# Mutating a minibinder against a Porphyromonas single-stranded DNA-binding protein

The target was the single-stranded DNA-binding protein of Porphyromonas, from a family that coats exposed DNA during replication and repair. The site lay mostly across its β-strands, which mix aromatic, polar and charged side chains.

Target sequence: MSYNKVILIGNVGKDPEVKYFDRESCVATFSLATNERGYVKPNGEEVPPTTDWHQITTFKYTAMFVEKYVRKGAYLFVEGRIHYRDFTDRQGRSQRTTEIIADKVELLGRDRQHDSTTMETGVTTLSPEDAGDKYKKYTDMIKGKDPDLPF

Starting binder, 64 residues: HRLSRAEKRASIEEFIREQAEYWREMYRNGGGPNPFFIETPEEFLEYMAQFEPEFADLMLEELS

Predicted structure:
């Protein structure tokens, strides 16, 4: 028995690429950034903050949700599975691609401030029906507060 | 309206080009190599067959 599960929480790096090939055959892809904060080791060495970029691939209904609601800067919960492909690049080098095939994408918002600070504790899961206005509100807040994101 | 065989092939080719452009831009910003390295419609449909087999089977029949 095998199990393959990936869960990511992060920000969309660029508006998704979306394509319909038939009425219900839709693919949407986007980058998702996750951040690791920096720290100082006991020996005084500084470890800088880092950002990891993930390829998220979605199909069918999940891709339709992405088309409608997901834009650059969106704060998302993403759940799916990791998939690898090996290929030879145009310089003849062997490479391995990694992608997340997502079957669940949710906009995360903060429609409740629990007397907690705005970004530190209040993650709210959005349904597709609720995503539009919360997405815009949340995106506007994020754009001004994380200089490590590429947007 | 249902797309013709030629239109479906062209749509896949366009997506392949768009993916190359998208991830090349992300690579410039530290995102790494293009992880969606698919060059032909047939390769794309073989890829799709892993995740959307009903669609891939129909499209392979139409392109063959």
């Amino acid at each position: 028995m095998s199990y393959n599960k990936v869960i990511l929480i992060g920000n969309v790096g660029k508006d998704p690429e979306v394509k319909y090939f038939d009425r219900e055959s839709c693919v949407a892809t986007f980058s998702l950034a996750t951040n690791e904060r920096g720290y100082v080791k006991p020996n005084g060495e500084e470890v800088p903050p880092t950002t990891d970029w993930h390829q998220i691939t979605t199909f069918k209904y999940t891709a339709m949700f992405v088309e409608k609601y997901v834009r650059k800067g969106a704060y998302l919960f993403v759940e799916g599975r990791i998939h690898y492909r090996d290929f030879t690049d145009r310089q003849g080098r062997s490479q391995r691609t990694t992608e997340i095939i997502a079957d669940k994408v949710e906009l995360l918002g903060r429609d409740r401030q629990h007397d907690s600070t705005t970004m530190e504790t209040g993650v709210t899961t959005l349904s597709p029906e609720d995503a539009g206005d919360k997405y815009k509100k949340y995106t506007d807040m994020i754009k001004g507060k994380d200089p490590d994101l590429p947007f | 309206h249902r797309l013709s065989r030629a239109e479906k092939r062209a749509s896949i080719e366009e997506f392949i080009r768009e993916q190359a452009e998208y991830w090349r831009e992300m690579y410039r910003n530290g995102g790494g190599p293009n992880p969606f390295f698919i060059e032909t419609p047939e390769e794309f449909l073989e890829y799709m067959a892993q995740f959307e087999p009903e669609f891939a089977d129909l499209m392979l029949e139409e392109l063959s």

All structures and effects described here came from computation, with none measured experimentally. Each trial mutated the best binder so far, called the template, and was compared with it.

## Trial 1: p.Glu18Met and p.Glu52Arg

Binder Glu18, in helix 1, lay against the like-charged target Glu17, while loop residue Glu52 touched target Phe59 and formed a salt bridge with Lys60. The double mutant ranked far lower and could not be placed reliably. Putting arginine beside a lysine was a plausible cause, although the mutations were not separated.

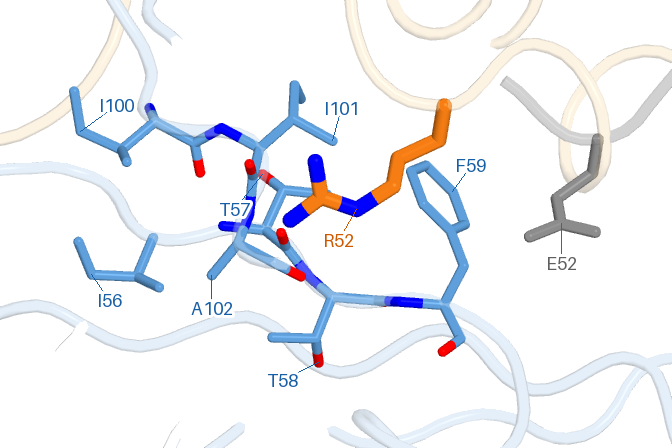
The p.Glu52Arg variant laid onto the template's pose near target Thr57, Phe59 and Ile101, with the old side chain gray, the new one orange and target residues blue. These views use one predicted model apiece and draw its polar contacts as dashes; only those that persist from model to model count as bonds in the text.

## Trial 2: p.Tyr22Gln and p.Gly31Met

Binder Tyr22, in helix 1, hydrogen-bonded to the backbone of target Lys14 and Ser31 and rested against Lys14, Glu17 and Phe30. Loop residue Gly31 grazed target Trp53. The pair was predicted to bind worse, with an uncertain pose. Losing either the ring or the glycine's flexibility could have been responsible.

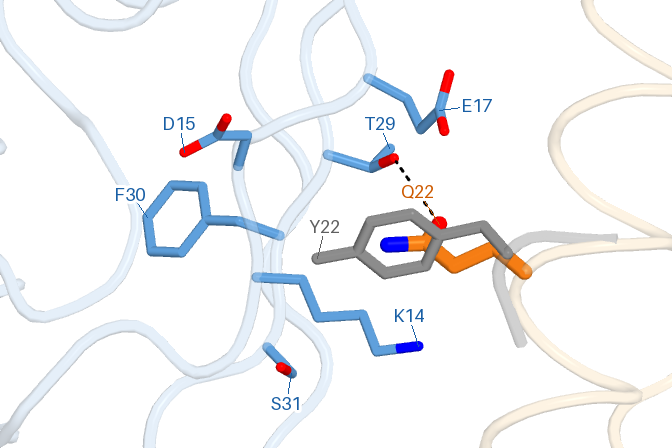
Position of p.Tyr22Gln among target Lys14, Glu17, Phe30 and Ser31.

## Trial 3: p.Glu25Gln and p.Tyr47Gln

In helix 1, binder Glu25 formed a salt bridge with target Lys14. In helix 2, Tyr47 lay against target Arg85 and Glu99, hydrogen-bonding to the latter. Together the mutations were predicted to be deleterious, and no dependable model emerged. Glutamine would have offered neither the charge nor the flat aromatic surface.

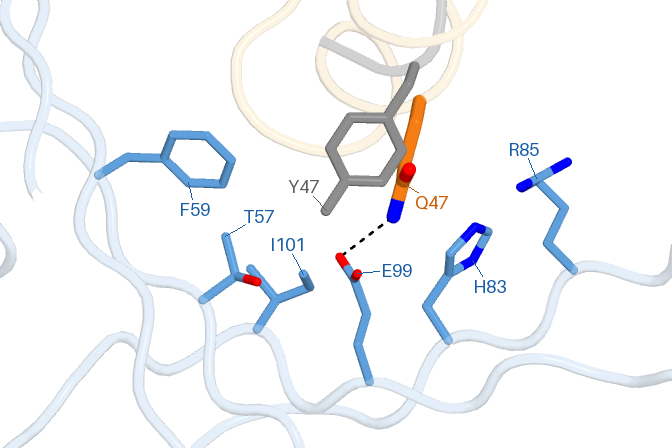
View of p.Tyr47Gln with target His83, Arg85 and Glu99.

## Trial 4: p.Trp23Met and p.Met26Gln

Both positions were in helix 1, where Trp23 covered target Phe30, Ser31 and Gln55, and Met26 met target Ser31 and Trp53. This variant ranked lower, its placement unresolved. A smaller side chain next to a more polar one probably buried this patch less well.

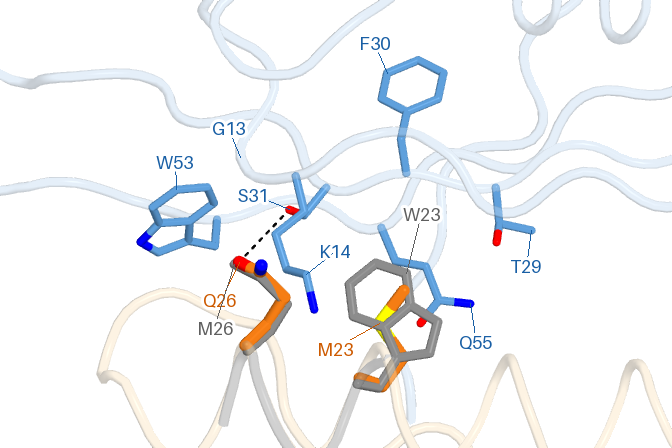
Mutations p.Trp23Met and p.Met26Gln beside target Phe30, Ser31, Trp53 and Gln55.

## Trial 5: p.Asn34Gln and p.Phe37Gly

In the loop after helix 1, Asn34 had no persistent partner, whereas Phe37 leaned on target Phe87 and Arg90. The changes were predicted to stabilize the complex, and the variant became the template.

Both new residues made only glancing contacts, but their neighbours gained: binder Pro35 reached target Phe87, and the Phe36 backbone hydrogen-bonded to target Arg85. Binder Tyr22 also bonded to the backbone of target Asp15. The loop may have settled more closely against the strands, though neither mutation could be credited alone.

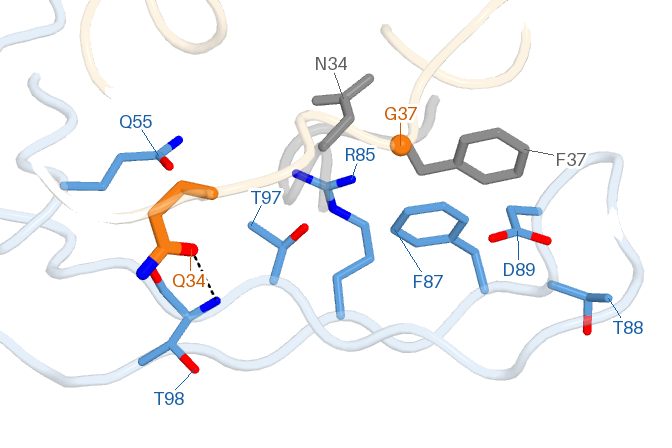
Mutations p.Asn34Gln and p.Phe37Gly near target Gln55, Arg85, Phe87 and Thr97.

## Trial 6: p.Phe15Asp and p.Arg28His

Within helix 1, Phe15 sat on target Lys19, Phe21 and Val27, while Arg28 made no steady contact. The result was predicted to bind much worse and had no trustworthy pose. A carboxylate on this largely nonpolar patch, near target Glu17, was the likelier culprit.

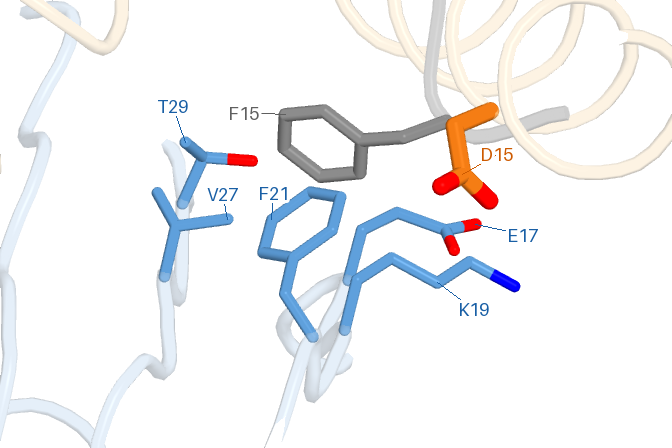
Position of p.Phe15Asp among target Glu17, Lys19, Phe21 and Val27.

## Trial 7: p.Ser11Ala

Binder Ser11, in helix 1, only brushed target Lys19, Tyr20 and Phe21. The mutation was predicted to be neutral and was not kept. Alanine contacted target Phe21, and binder Glu18 gained a salt bridge with target Lys19, apparently without net benefit.

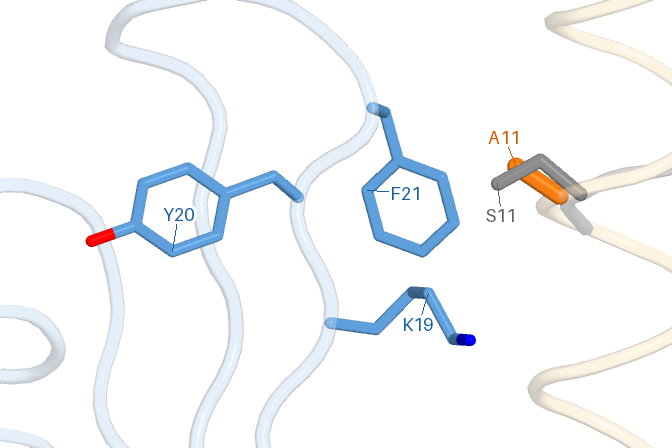
View of p.Ser11Ala with target Lys19, Tyr20 and Phe21.

## Trial 8: p.Tyr47Leu and p.Gln50Phe

In helix 2, Tyr47 now touched target Phe59 as well as Arg85 and Glu99, keeping its hydrogen bond to Glu99. Gln50 skimmed target His83. These mutations were predicted to destabilize the complex severely, leaving its geometry uncertain. Leucine, like glutamine earlier, lacked tyrosine's ring and hydroxyl, but the added phenylalanine might also have crowded the site.

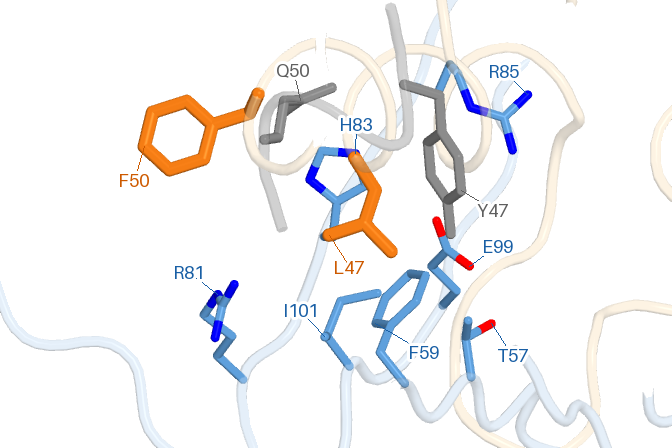
The p.Tyr47Leu and p.Gln50Phe variant laid onto the template's pose near target Phe59, His83, Arg85 and Glu99.

## Trial 9: p.Glu25His

This mutation removed the helix 1 glutamate that paired with target Lys14. The variant ranked about level with the template, which stayed. Histidine still lay against the lysine, so the salt bridge seemed dispensable. That cast suspicion on the tyrosine mutation in trial 3.

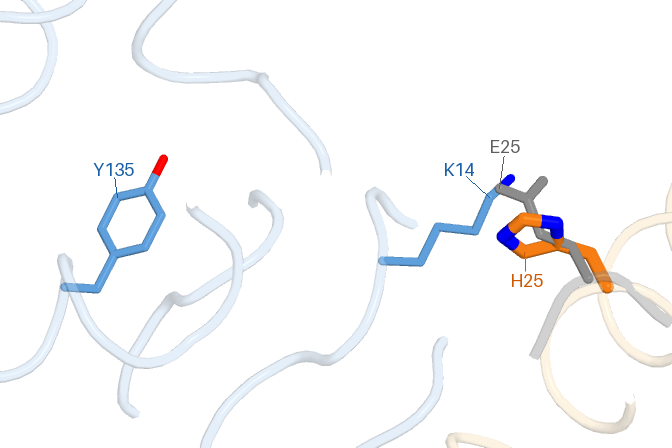
Position of p.Glu25His with target Lys14 and Tyr135.

## Trial 10: p.Phe55Val

Binder Phe55, in helix 3, contacted target Phe21 and Ser25. The valine variant was predicted to bind better and became the template.

Valine kept the Phe21 contact, while helix 1 changed its grip. Binder Ser11 hydrogen-bonded to target Lys19, and Phe15 traded target Phe21 for Glu17 and Val18. Binder Ile12 lost its packing on target Phe21, and binder Glu14 its salt bridge with Lys19. Removing a rigid ring perhaps eased crowding around target Phe21.

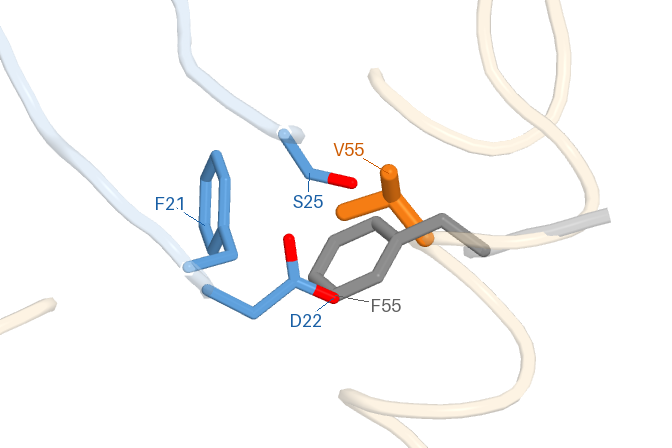
View of p.Phe55Val with target Phe21, Asp22 and Ser25.

## Trial 11: p.Ile12Arg

Ile12, in helix 1, now made just a light contact with target Lys19. Arginine here was predicted to be strongly deleterious, and no reliable pose was found. So slight a contact did not explain the loss. Repulsion from the lysine or disturbed packing within the binder might have.

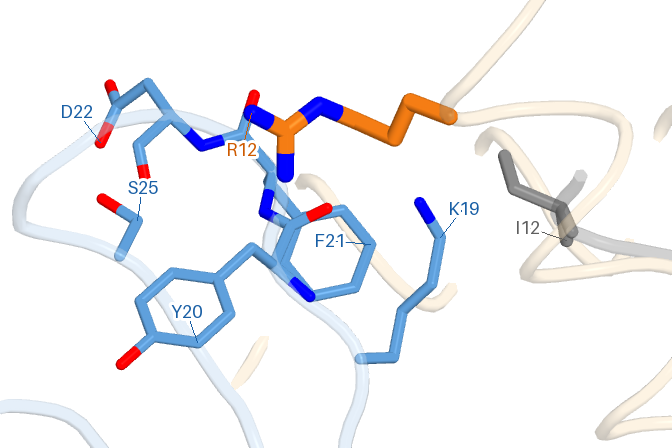
The p.Ile12Arg variant laid onto the template's pose near target Lys19, Tyr20 and Phe21.

## Trial 12: p.Ser11Ala and p.Met59Leu

In this template, binder Ser11 hydrogen-bonded to target Lys19, and Met59 in helix 3 touched target Phe21. The combination ranked far lower.

Alanine exchanged the hydrogen bond for contact with target Phe21, which binder Leu59 and Met48 no longer reached. Binder Phe15 left target Glu17 and Val18. Alanine had been neutral before the serine's bond formed, so either that bond now mattered or the shorter leucine was costly.

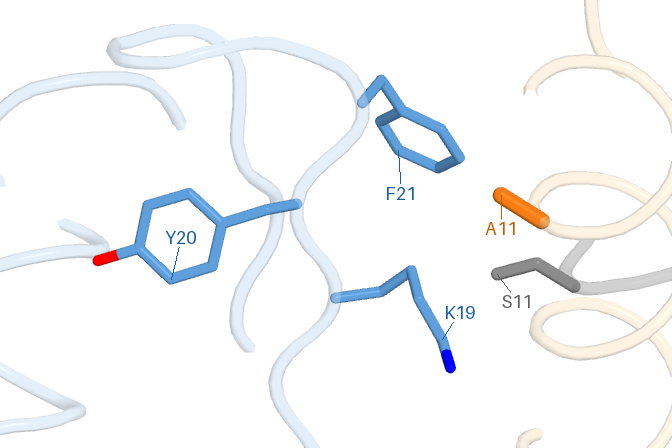
Mutation p.Ser11Ala beside target Lys19, Tyr20 and Phe21.

## Trial 13: p.Phe15Trp and p.Phe36Leu

Phe15 in helix 1 covered target Glu17, Val18, Lys19 and Val27, while loop residue Phe36 hydrogen-bonded through its backbone to target Arg85. Much worse binding was predicted for the pair.

Yet tryptophan added target Phe21 and Thr29, and leucine kept the backbone bond while packing against target Gln55, Arg85 and Glu99. Binder Ser11 and Pro35 lost their hydrogen bonds to target Lys19 and Thr97, respectively. The larger ring may have displaced helix 1, but the contacts gave no clear explanation.

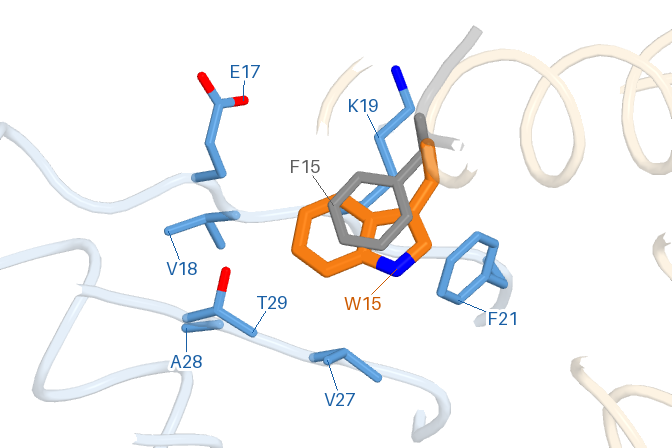
Position of p.Phe15Trp among target Glu17, Lys19, Phe21, Val27 and Thr29.

## Trial 14: p.Tyr22Phe

This removed only the hydroxyl of binder Tyr22, the helix 1 residue bonded to the backbone of target Lys14 and Ser31. It was predicted to destabilize the complex.

The ring touched more of the target, adding Thr29 and Gln55, but the hydrogen bonds vanished and binder Trp23 moved off target Phe30 and Ser31. The hydroxyl probably held the helix in register, consistent with the glutamine variant in trial 2.

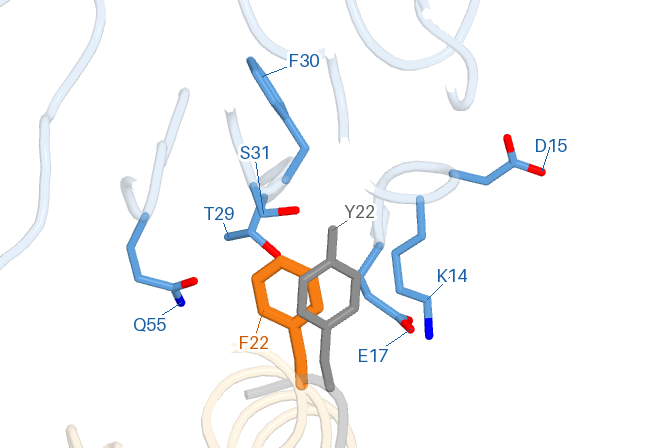
View of p.Tyr22Phe with target Lys14, Glu17, Phe30 and Ser31.

## Trial 15: p.Gln50Glu and p.Val55Met

Gln50 in helix 2 now hydrogen-bonded to target His83, and Val55 in helix 3 rested on target Phe21. The double mutant ranked lower.

Glutamate scarcely reached the histidine, and methionine lay on target Ser25 and Cys26 instead of Phe21. Losing the amide's hydrogen bond, with a new negative charge in the neighbourhood of target Glu99, could have contributed.

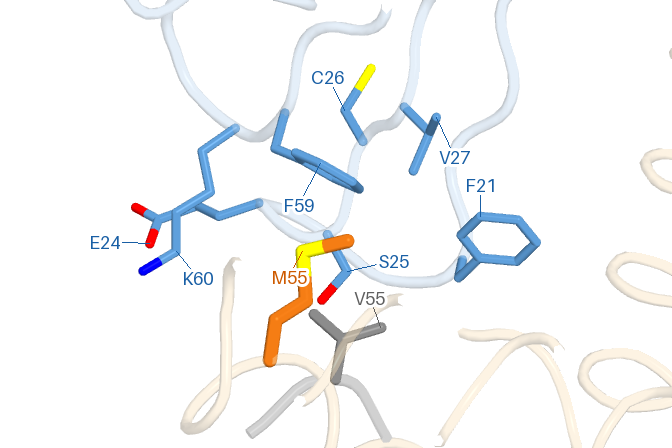
Mutation p.Val55Met near target Phe21, Ser25 and Cys26.

## Trial 16: p.Phe36Leu and p.Val55Met

Loop residue Phe36 held target Arg85 through its backbone, and Val55 in helix 3 contacted target Phe21. Changing both was predicted to be beneficial, and the variant was kept.

Leucine again preserved the bond and filled in against target Gln55, Arg85 and Glu99. Methionine now spanned target Phe21, Ser25, Cys26, Phe59 and Lys60, presumably helped by its flexibility. Binder Tyr22 lost its bond to target Lys14 but bonded to Ser31. Each mutation had appeared in a lower-ranking pair, suggesting that the earlier partners were at fault or that these two worked together.

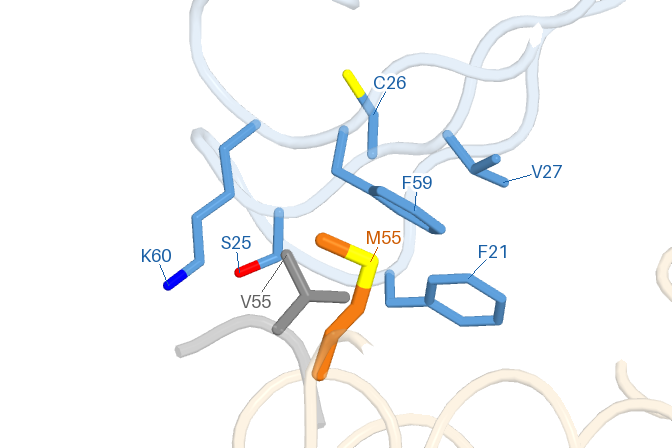
View of p.Val55Met with target Phe21, Ser25, Cys26, Phe59 and Lys60.

## The final design

The best design, from trial 16, carried p.Asn34Gln, p.Phe36Leu, p.Phe37Gly and p.Phe55Met relative to the start. It ranked far higher than the starting binder, with a confidently modelled interface.

Final sequence: HRLSRAEKRASIEEFIREQAEYWREMYRNGGGPQPLGIETPEEFLEYMAQFEPEMADLMLEELS

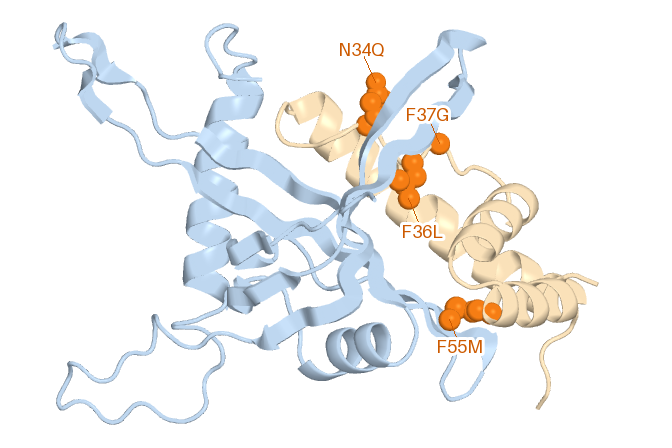
The final complex, with the target pale blue, the binder pale orange and side chains that differ from the start as orange spheres.

## What this target wants

The predictions favored a helix 1 with phenylalanine at 15 over target Val27, a hydrogen-bonding tyrosine at 22 by target Ser31, and bulky nonpolar residues at 23 and 26 toward target Gln55 and Trp53. In the loop, they favored Gln34, Leu36 and Gly37 in combination, with backbone bonds to target Arg85 and Thr97.

Further along, the preferred binder kept Tyr47 against target Glu99, an amide at 50 for His83, and an acid at 52 for Lys60. Aliphatic side chains at 12, 55 and 59 surrounded target Phe21.

The clearest things to avoid were arginine at 12 and loss of the hydroxyl at 22. Paired mutations also argued against aspartate or tryptophan at 15, replacing Tyr47, and reversing the charge at 52. Extra contacts alone did not ensure better predicted binding, particularly when hydrogen bonds were lost.